# Design review: an antibody Fv against a Fic-like C-terminal domain protein

The target was the Filamentation induced by cAMP protein Fic-like C-terminal domain-containing protein from Eubacteriales, possibly just one domain of it.

Target sequence: MLSQIDKSLDDISIQVSESDAYISEAIKKLLEVMEYDIPYTSKILMEKLGLKSKEGFRRNYLRPAIDMNLICMTIPDKPNSRNQRYVKV

Starting Fv: VH: EVQLVESGGGLVQPGGSLRLSCAASGFTFRFSIIHWVRQAPGKGLEWVASIRVIRGRTSYADSVKGRFTISADTSKNTAYLQMNSLRAEDTAVYYCARVTNTFSRKGGELEYEDYWGQGTLVTVSS VL: DIQMTQSPSSLSASVGDRVTITCRASQSTSYYIAWYQQKPGKAPKLLIYSSASLQSGVPSRFSGSRSGTDFTLTISSLQPEDFATYYCQQLNLPYPYMTFGQGTKVEIK

In silico complex, binder last:
Amino acid sequence: MLSQIDKSLDDISIQVSESDAYISEAIKKLLEVMEYDIPYTSKILMEKLGLKSKEGFRRNYLRPAIDMNLICMTIPDKPNSRNQRYVKV
Amino acid sequence: EVQLVESGGGLVQPGGSLRLSCAASGFTFRFSIIHWVRQAPGKGLEWVASIRVIRGRTSYADSVKGRFTISADTSKNTAYLQMNSLRAEDTAVYYCARVTNTFSRKGGELEYEDYWGQGTLVTVSS
Amino acid sequence: DIQMTQSPSSLSASVGDRVTITCRASQSTSYYIAWYQQKPGKAPKLLIYSSASLQSGVPSRFSGSRSGTDFTLTISSLQPEDFATYYCQQLNLPYPYMTFGQGTKVEIK
């Protein structure tokens, strides 16, 4: 039978892991296809990920990764710029 | 509730050292960019240093480069500013700030988040 | 490195006046622009992010705009609580790197 001490340590570990658990599989795959400090277009990233929906890519990949400061825009005050690029940071 | 609490300020002689702490709560620290910004008495805001916590990428103002070191400890949700070779012109209130250019969720909508501590005073004087 | 030149350094105005503060970046590079309000003894408070986006809870009399490397904060009808010092700020995220303007003190006439 597990001791109360072991359960408490597991609970603490679960809370720390919960903050890390918000990195979705989508975000992990996005980061895997990007090299640090290299700017990428949406088109190139979607091609590398095998995605067809631009809105789905923005909603499930780009926006969450930007919100977590894992990638950033090169033209941040014009989010819809045709010259926009994304950088893994 | 998001909080940033600076500590470690005080009186120190020129050439001395201090370590400032910025204890963070209410947000995911490891995905944050933490900044130190200072304000000398009666003067404007001056950026000092930044750290992108998850990668440990740091940057420094020229005025402090080589003397100050920013760091972060994700196990304590705390950023630090190690200040060495202190000078009279380093006298200021030191703020830590969490600045993000992302939209976070607010009841189903994303919103920008920007938080500052209340500051800690560093006085460098003989 | 990007320098932010803010003007004027101070101004006097009456309640109800339209107030305009300007800031110029030294380079035309990719960066985030924000405007902050600071009252004595307080930490800075964010008003405008991304050049023109109003932060939650900030009154609509505040607005921001960008033309090239020129940035403007406008208060359409000054209120008693708006007497404060205002700063523009740029943030280059990939580095990261930030610079503040020198500040503009808005005083009661």

The site combined a helix end at Asp67 and Met68, the following stretch from Asn69 to Asp77, and loop residues Ile23, Tyr36, Asp37 and Val89. Binder residues are marked HC (heavy chain) or LC (light chain), and unmarked residues are the target's. Numbering is sequential along each chain.

All structures and binding effects came from computer modelling, not measurement. Each round mutated the parent sequence, the best design up to that point, and was compared with it.

## 1. HC Arg55Ser + HC Phe103Ser

HC Arg55 lay against Tyr36 and formed a salt bridge with Asp37, while the HC Phe103 backbone hydrogen-bonded to Asp67. The pair was predicted to be harmless but no improvement, and was not kept.

HC Ser55 only grazed Val89, and LC Ser30 lost its packing against Thr74. HC Ser103 kept the backbone bond, added another hydrogen bond to Asp67 and met Arg63, which may have offset the losses.

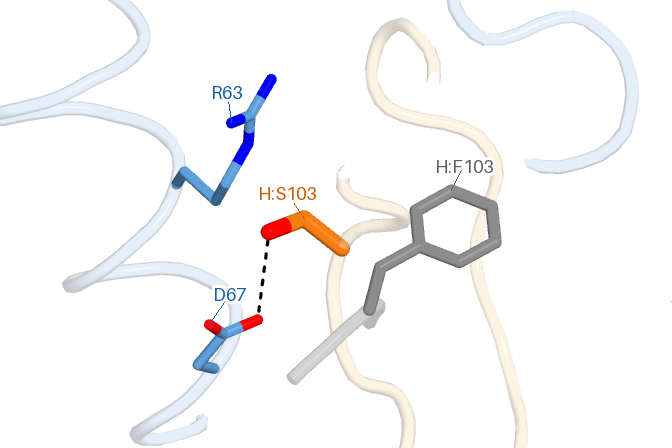
HC Phe103Ser beside Arg63 and Asp67, with the old side chain gray, the new one orange and target residues blue. In every panel, a dashed line is a polar contact in that particular model; the text follows the consensus of the predictions, so the two can differ.

## 2. HC Phe31Ala + HC Phe103Leu

HC Phe31, in CDR-H1, nestled against Ile23, Met68 and Leu70, and its backbone bonded to Asn69. HC Phe103 held Asp67 through its backbone. This variant was predicted to bind worse and was dropped.

It could not be placed reliably on the target. Alanine probably left the hydrophobic patch uncovered, although the leucine may also have contributed.

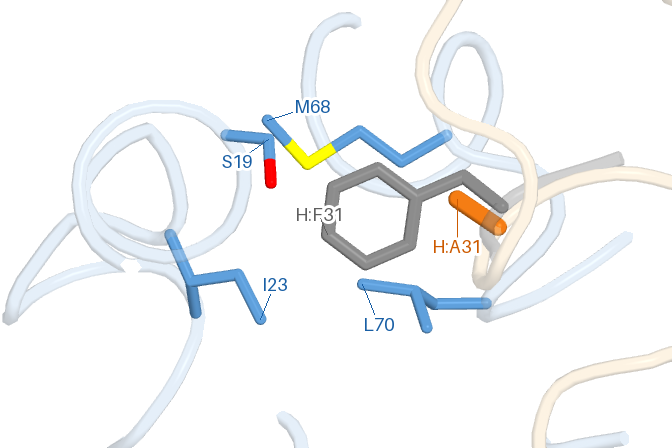
HC Phe31Ala laid onto the parent pose, near Ile23, Met68 and Leu70.

## 3. HC Arg30Lys + LC Tyr31Arg

Both residues were peripheral, with HC Arg30 brushing Asp20 and LC Tyr31 skimming Pro76 and Asp77. The modelled interaction got weaker, so the parent sequence stayed.

No dependable pose emerged, and such faint original contacts did not explain the decline.

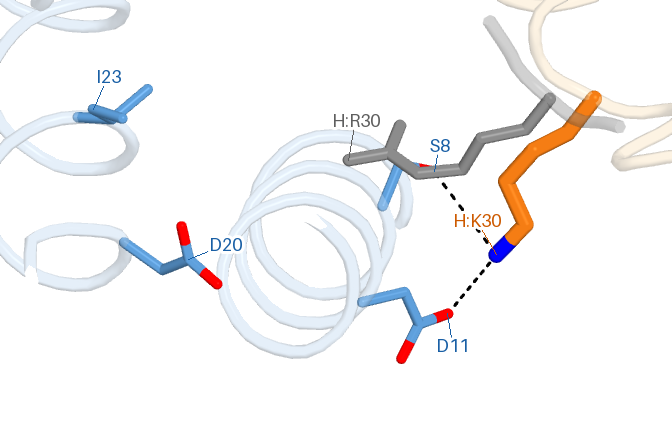
HC Arg30Lys with target Ser8, Asp11, Asp20 and Ile23.

## 4. HC Thr102Ser + HC Leu110Glu

In CDR-H3, HC Thr102 rested on Asp67, while HC Leu110 had no consistent partner. Predicted binding was essentially unchanged, and neither mutation was retained.

The smaller HC Ser102 lightly touched Ile66, Asp67 and Asn69, and HC Glu110 stayed unengaged. The HC Phe103 backbone bond to Asp67 disappeared, suggesting that it was dispensable here.

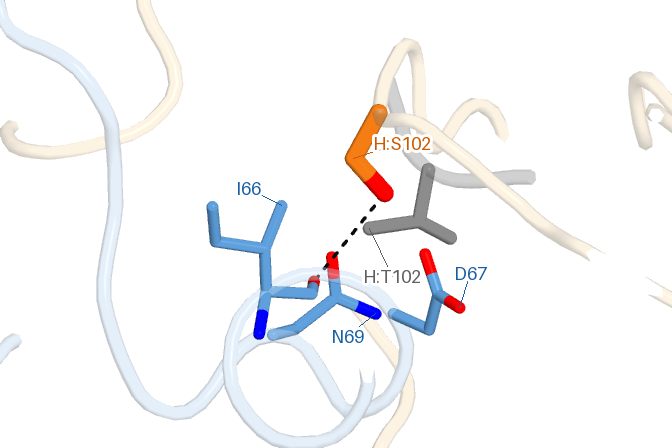
HC Thr102Ser next to Ile66, Asp67 and Asn69.

## 5. HC Arg30Lys + HC Arg55Tyr

HC Arg30 had scarcely reached Asp20, whereas HC Arg55 in CDR-H2 engaged Tyr36 and Asp37. The result was expected to be a weaker binder and was set aside.

Its pose was uncertain. Losing the salt bridge had been tolerated in round 1, so tyrosine's bulk or the lysine shared with round 3 seemed likelier causes. Neither was tested alone.

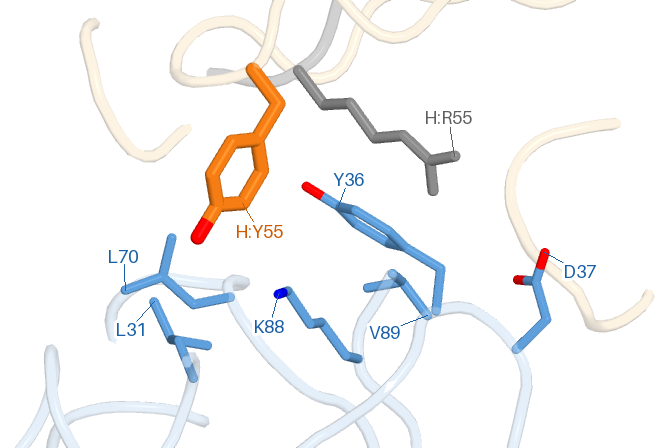
HC Arg55Tyr among target residues including Tyr36, Asp37 and Val89.

## 6. HC Leu110Lys + LC Ser30Asn

HC Leu110 lacked a steady contact, while LC Ser30 packed against Thr74 and hydrogen-bonded to its backbone. The modelled interaction stayed about as strong, leaving the parent sequence in place.

In a shifted pose, HC Lys110 formed a salt bridge with Asp11. That gain may have balanced a looser hold on Thr74 and the lost contacts of HC Phe103 with Asp67 and LC Leu93 with Cys72.

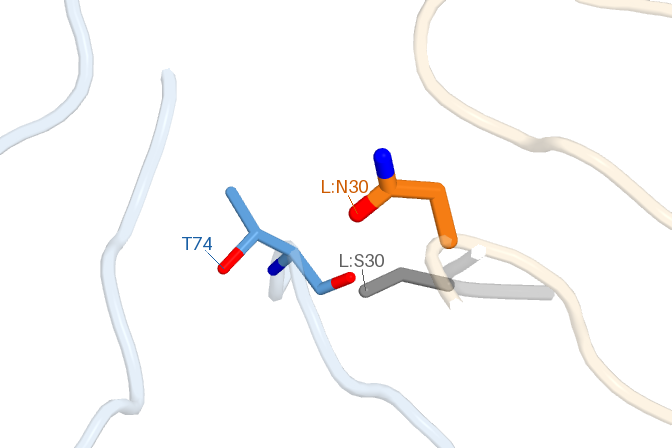
LC Ser30Asn beside Thr74, with the old binder laid onto the new pose.

## 7. HC Phe31Gln + HC Leu110Tyr

HC Phe31 covered Ile23, Met68 and Leu70, and HC Leu110 had no lasting contact. Together the mutations were predicted to be harmful, and they were discarded.

No trustworthy pose was found. As in round 2, removing the ring was a plausible cause, since polar glutamine is a poor match for a hydrophobic patch.

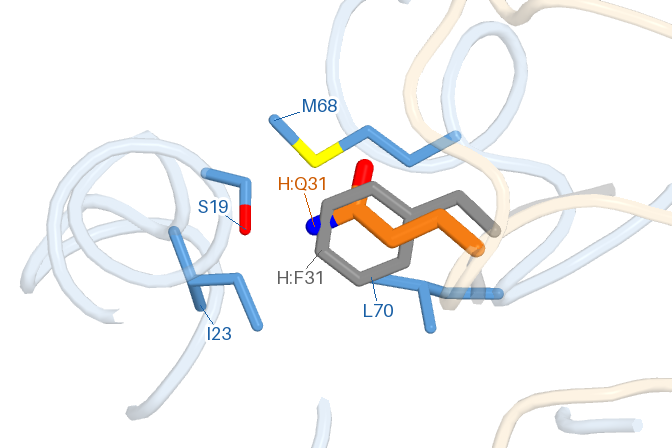
HC Phe31Gln superimposed on the parent pose, near Ile23, Met68 and Leu70.

## 8. HC Arg105Glu + LC Tyr32Thr

HC Arg105 made no regular target contact, and LC Tyr32 in CDR-L1 leaned on Pro76. The variant was predicted to bind better and became the parent sequence.

LC Thr32 kept the Pro76 contact and added a hydrogen bond to Asp77, although LC Leu93 left Cys72. A short side chain bearing a hydroxyl probably suited the nearby carboxylate. HC Glu105 found no partner, but its charge reversal could also have mattered.

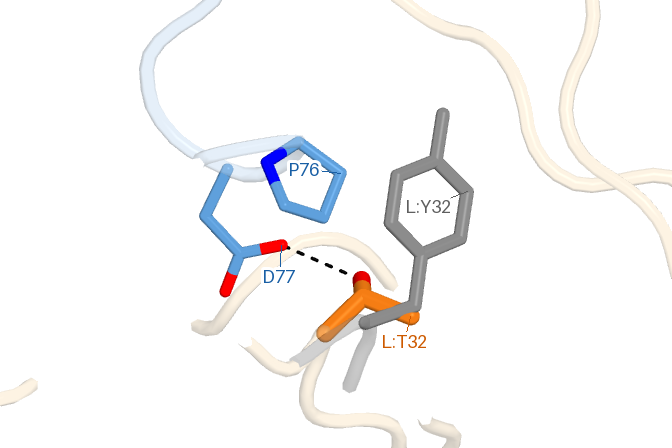
LC Tyr32Thr with Pro76 and Asp77.

## 9. HC Arg57Lys + HC Leu110Asp

HC Arg57 formed a salt bridge with Asp37, and in the new parent sequence HC Leu110 lay against Met73, Pro76 and Pro79. The modelled interaction became far weaker, and the pair was rejected.

The binding pose was unresolved. Lysine may not have reproduced arginine's reach and geometry. Charge at HC position 110 had been tolerated when the leucine was unengaged, but might now have disrupted hydrophobic packing.

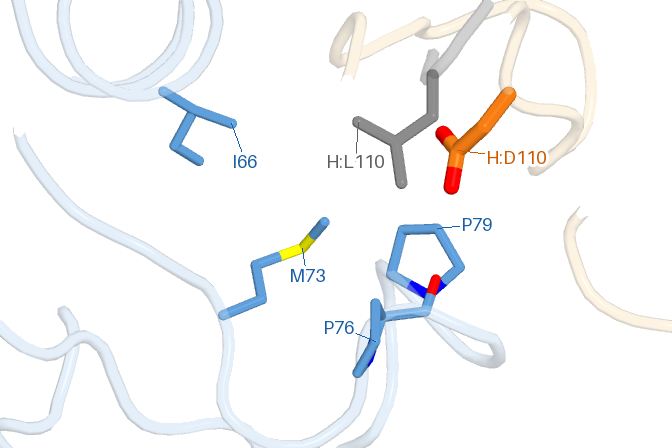
HC Leu110Asp near Ile66, Met73, Pro76 and Pro79.

## 10. HC Ile33Val + HC Arg52Tyr

HC Ile33 pressed against Asn69, while HC Arg52 bonded to that residue's backbone and touched Val89. Predicted to bind worse, this variant went no further.

Both replacements contacted Asn69, HC Tyr52 still met Val89, and LC Pro94 reached Val87. However, Asn69 lost its hydrogen bonds from HC Arg52 and HC Thr100, and packing apparently could not replace them.

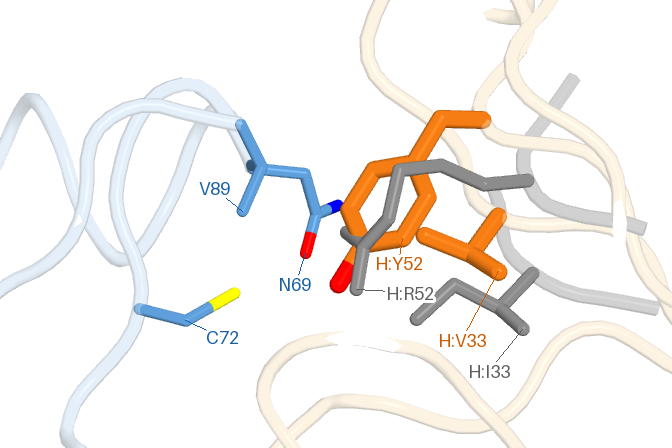
HC Ile33Val + HC Arg52Tyr with Asn69, Cys72 and Val89.

## 11. HC Asn101Leu + LC Pro94Arg

HC Asn101 grazed Ile66 and Asn69, and LC Pro94 in CDR-L3 sat on Cys72. The combination was predicted to be helpful and was carried forward.

LC Arg94 lay along Cys72 and Val87 and hydrogen-bonded to the Asp37 backbone, a good use of a long chain with a polar tip. HC Leu101 only brushed Ile66 and Pro76. The contacts pointed toward the arginine, but its effect was not isolated.

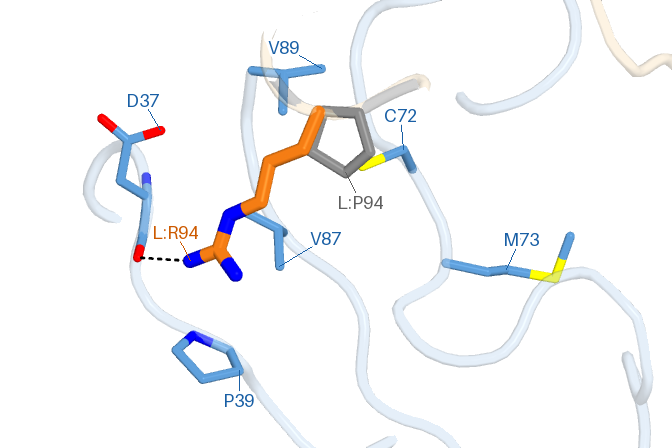
LC Pro94Arg among target residues including Asp37, Cys72 and Val87.

## 12. HC Ile33Val + LC Tyr31Phe

HC Ile33 contacted Asn69, and LC Tyr31 lay at the fringe of Pro76 and Asp77. A weaker binder was expected from this pair, so it was not adopted.

Both replacements kept those contacts, and HC Arg55 gained one with Val89. The contacts did not account for the loss, though HC Ile33Val had also featured in round 10.

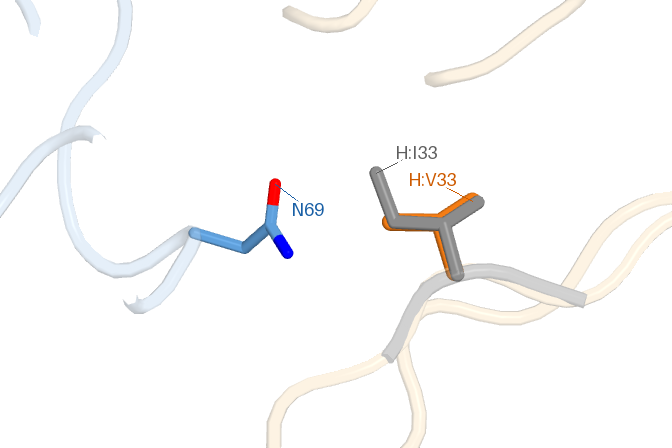
HC Ile33Val beside Asn69, with the old binder laid onto the new pose.

## 13. HC Arg52Glu + HC Arg57Gly

In CDR-H2, HC Arg52 held the Asn69 backbone and Val89, while HC Arg57 paired with Asp37. The variant was predicted to bind far worse and was abandoned.

No reliable pose remained. Removing both positive charges and introducing a negative one probably made this loop a poor partner for the surface around Asp37.

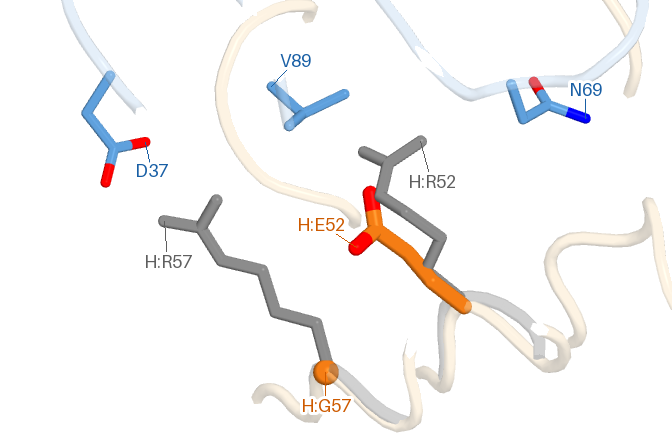
HC Arg52Glu + HC Arg57Gly laid onto the parent pose, with Asp37, Asn69 and Val89.

## 14. HC Arg52Gly + LC Ile33Ala

HC Arg52 spanned Asn69 and Val89, whereas LC Ile33 hardly met Asp77. These mutations were predicted to be very harmful, and the parent sequence stood.

The complex could not be modelled with confidence. Glycine could supply neither the arginine's side-chain hydrogen bond nor its packing, a likely cause, though the alanine might also have unsettled CDR-L1.

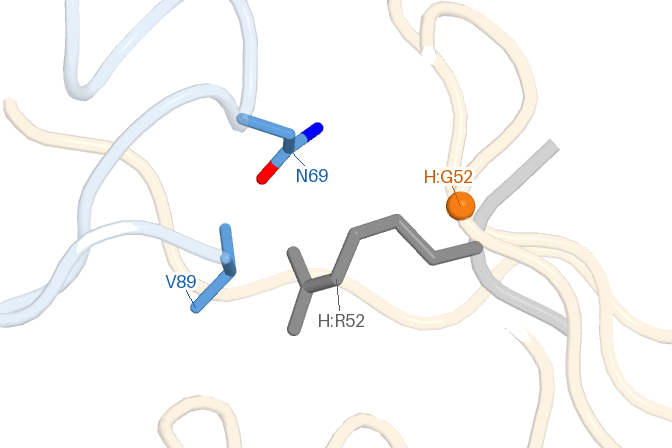
HC Arg52Gly near Asn69 and Val89.

## 15. HC Ile54Val + HC Thr102Arg

HC Ile54 lightly touched Leu70, and HC Thr102 by now hydrogen-bonded to Asp67. The modelled interaction got stronger, and both mutations entered the parent sequence.

HC Val54 remained marginal, HC Arg102 packed against Asp67, and HC Arg30 gained a hydrogen bond to the Ala21 backbone. That bond or the positive charge near Asp67 may have helped, although no new salt bridge appeared.

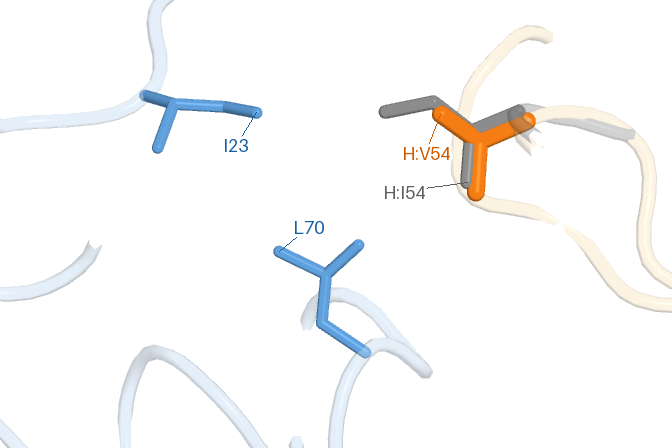
HC Ile54Val with Ile23 and Leu70.

## 16. HC Phe31Val + HC Ile33Asn

HC Phe31 now covered Ala21, Ile23 and Met68 and bonded through its backbone to Asn69, which HC Ile33 also touched. The variant was expected to be a weaker binder and was not kept.

The pose shifted, and HC Val31 retained only Met68 and the backbone bond. Asn69 gained hydrogen bonds from HC Asn33 and HC Arg52, plus packing from HC Arg52 and HC Val54. The bonds from HC Arg30 to Ala21 and HC Thr100 to Asn69 were lost. Those losses and the reduced hydrophobic coverage probably outweighed the gains.

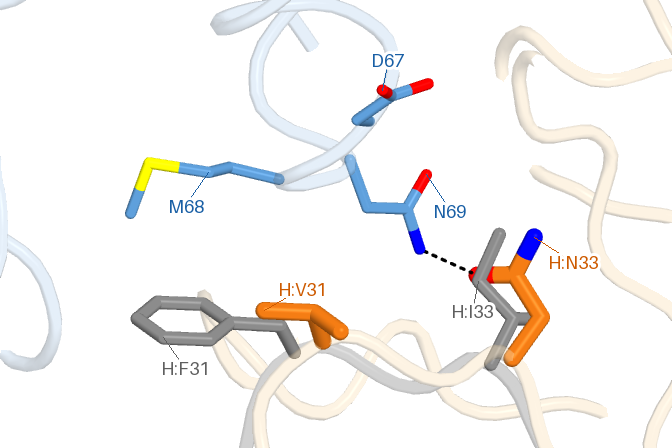
HC Phe31Val + HC Ile33Asn near Asp67, Met68 and Asn69, with the old binder laid onto the new pose.

## The best design and what the predictions favored

The round 15 design was best overall, with a confidently modelled interface, and was predicted to bind far better than the start. It carried HC Ile54Val + HC Asn101Leu + HC Thr102Arg + HC Arg105Glu + LC Tyr32Thr + LC Pro94Arg.

Final Fv: VH: EVQLVESGGGLVQPGGSLRLSCAASGFTFRFSIIHWVRQAPGKGLEWVASIRVVRGRTSYADSVKGRFTISADTSKNTAYLQMNSLRAEDTAVYYCARVTLRFSEKGGELEYEDYWGQGTLVTVSS VL: DIQMTQSPSSLSASVGDRVTITCRASQSTSYTIAWYQQKPGKAPKLLIYSSASLQSGVPSRFSGSRSGTDFTLTISSLQPEDFATYYCQQLNLRYPYMTFGQGTKVEIK

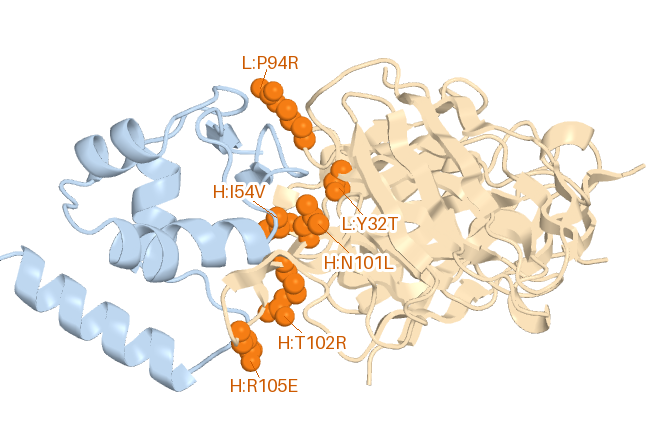
The final complex, with the target pale blue, the binder pale orange and side chains that differ from the start as orange spheres.

Because mutations came in pairs, individual preferences remained inferences. On the heavy chain, the predictions favored an aromatic ring at HC position 31 over Ile23 and Met68, with HC Ile33 and the hydrogen-bonding HC Thr100 against Asn69. They favored arginine at HC position 52 for the Asn69 backbone, at HC position 57 for Asp37, and possibly at HC position 102 beside Asp67.

On the light chain, they favored a long hydrogen-bond donor, LC Arg94, reaching across Cys72 and Val87 to the Asp37 backbone. Asp77 was served by the small polar LC Thr32 and LC Ser51 and by a salt bridge from framework LC Arg66.

The predictions argued against shrinking HC Phe31 or HC Ile33, replacing HC Arg52 or HC Arg57, and placing a charge at HC position 110 once it packed against Met73 and Pro79. Even conservative changes to HC Arg30 and LC Tyr31 deserved caution, since every variant that altered either was predicted to bind worse.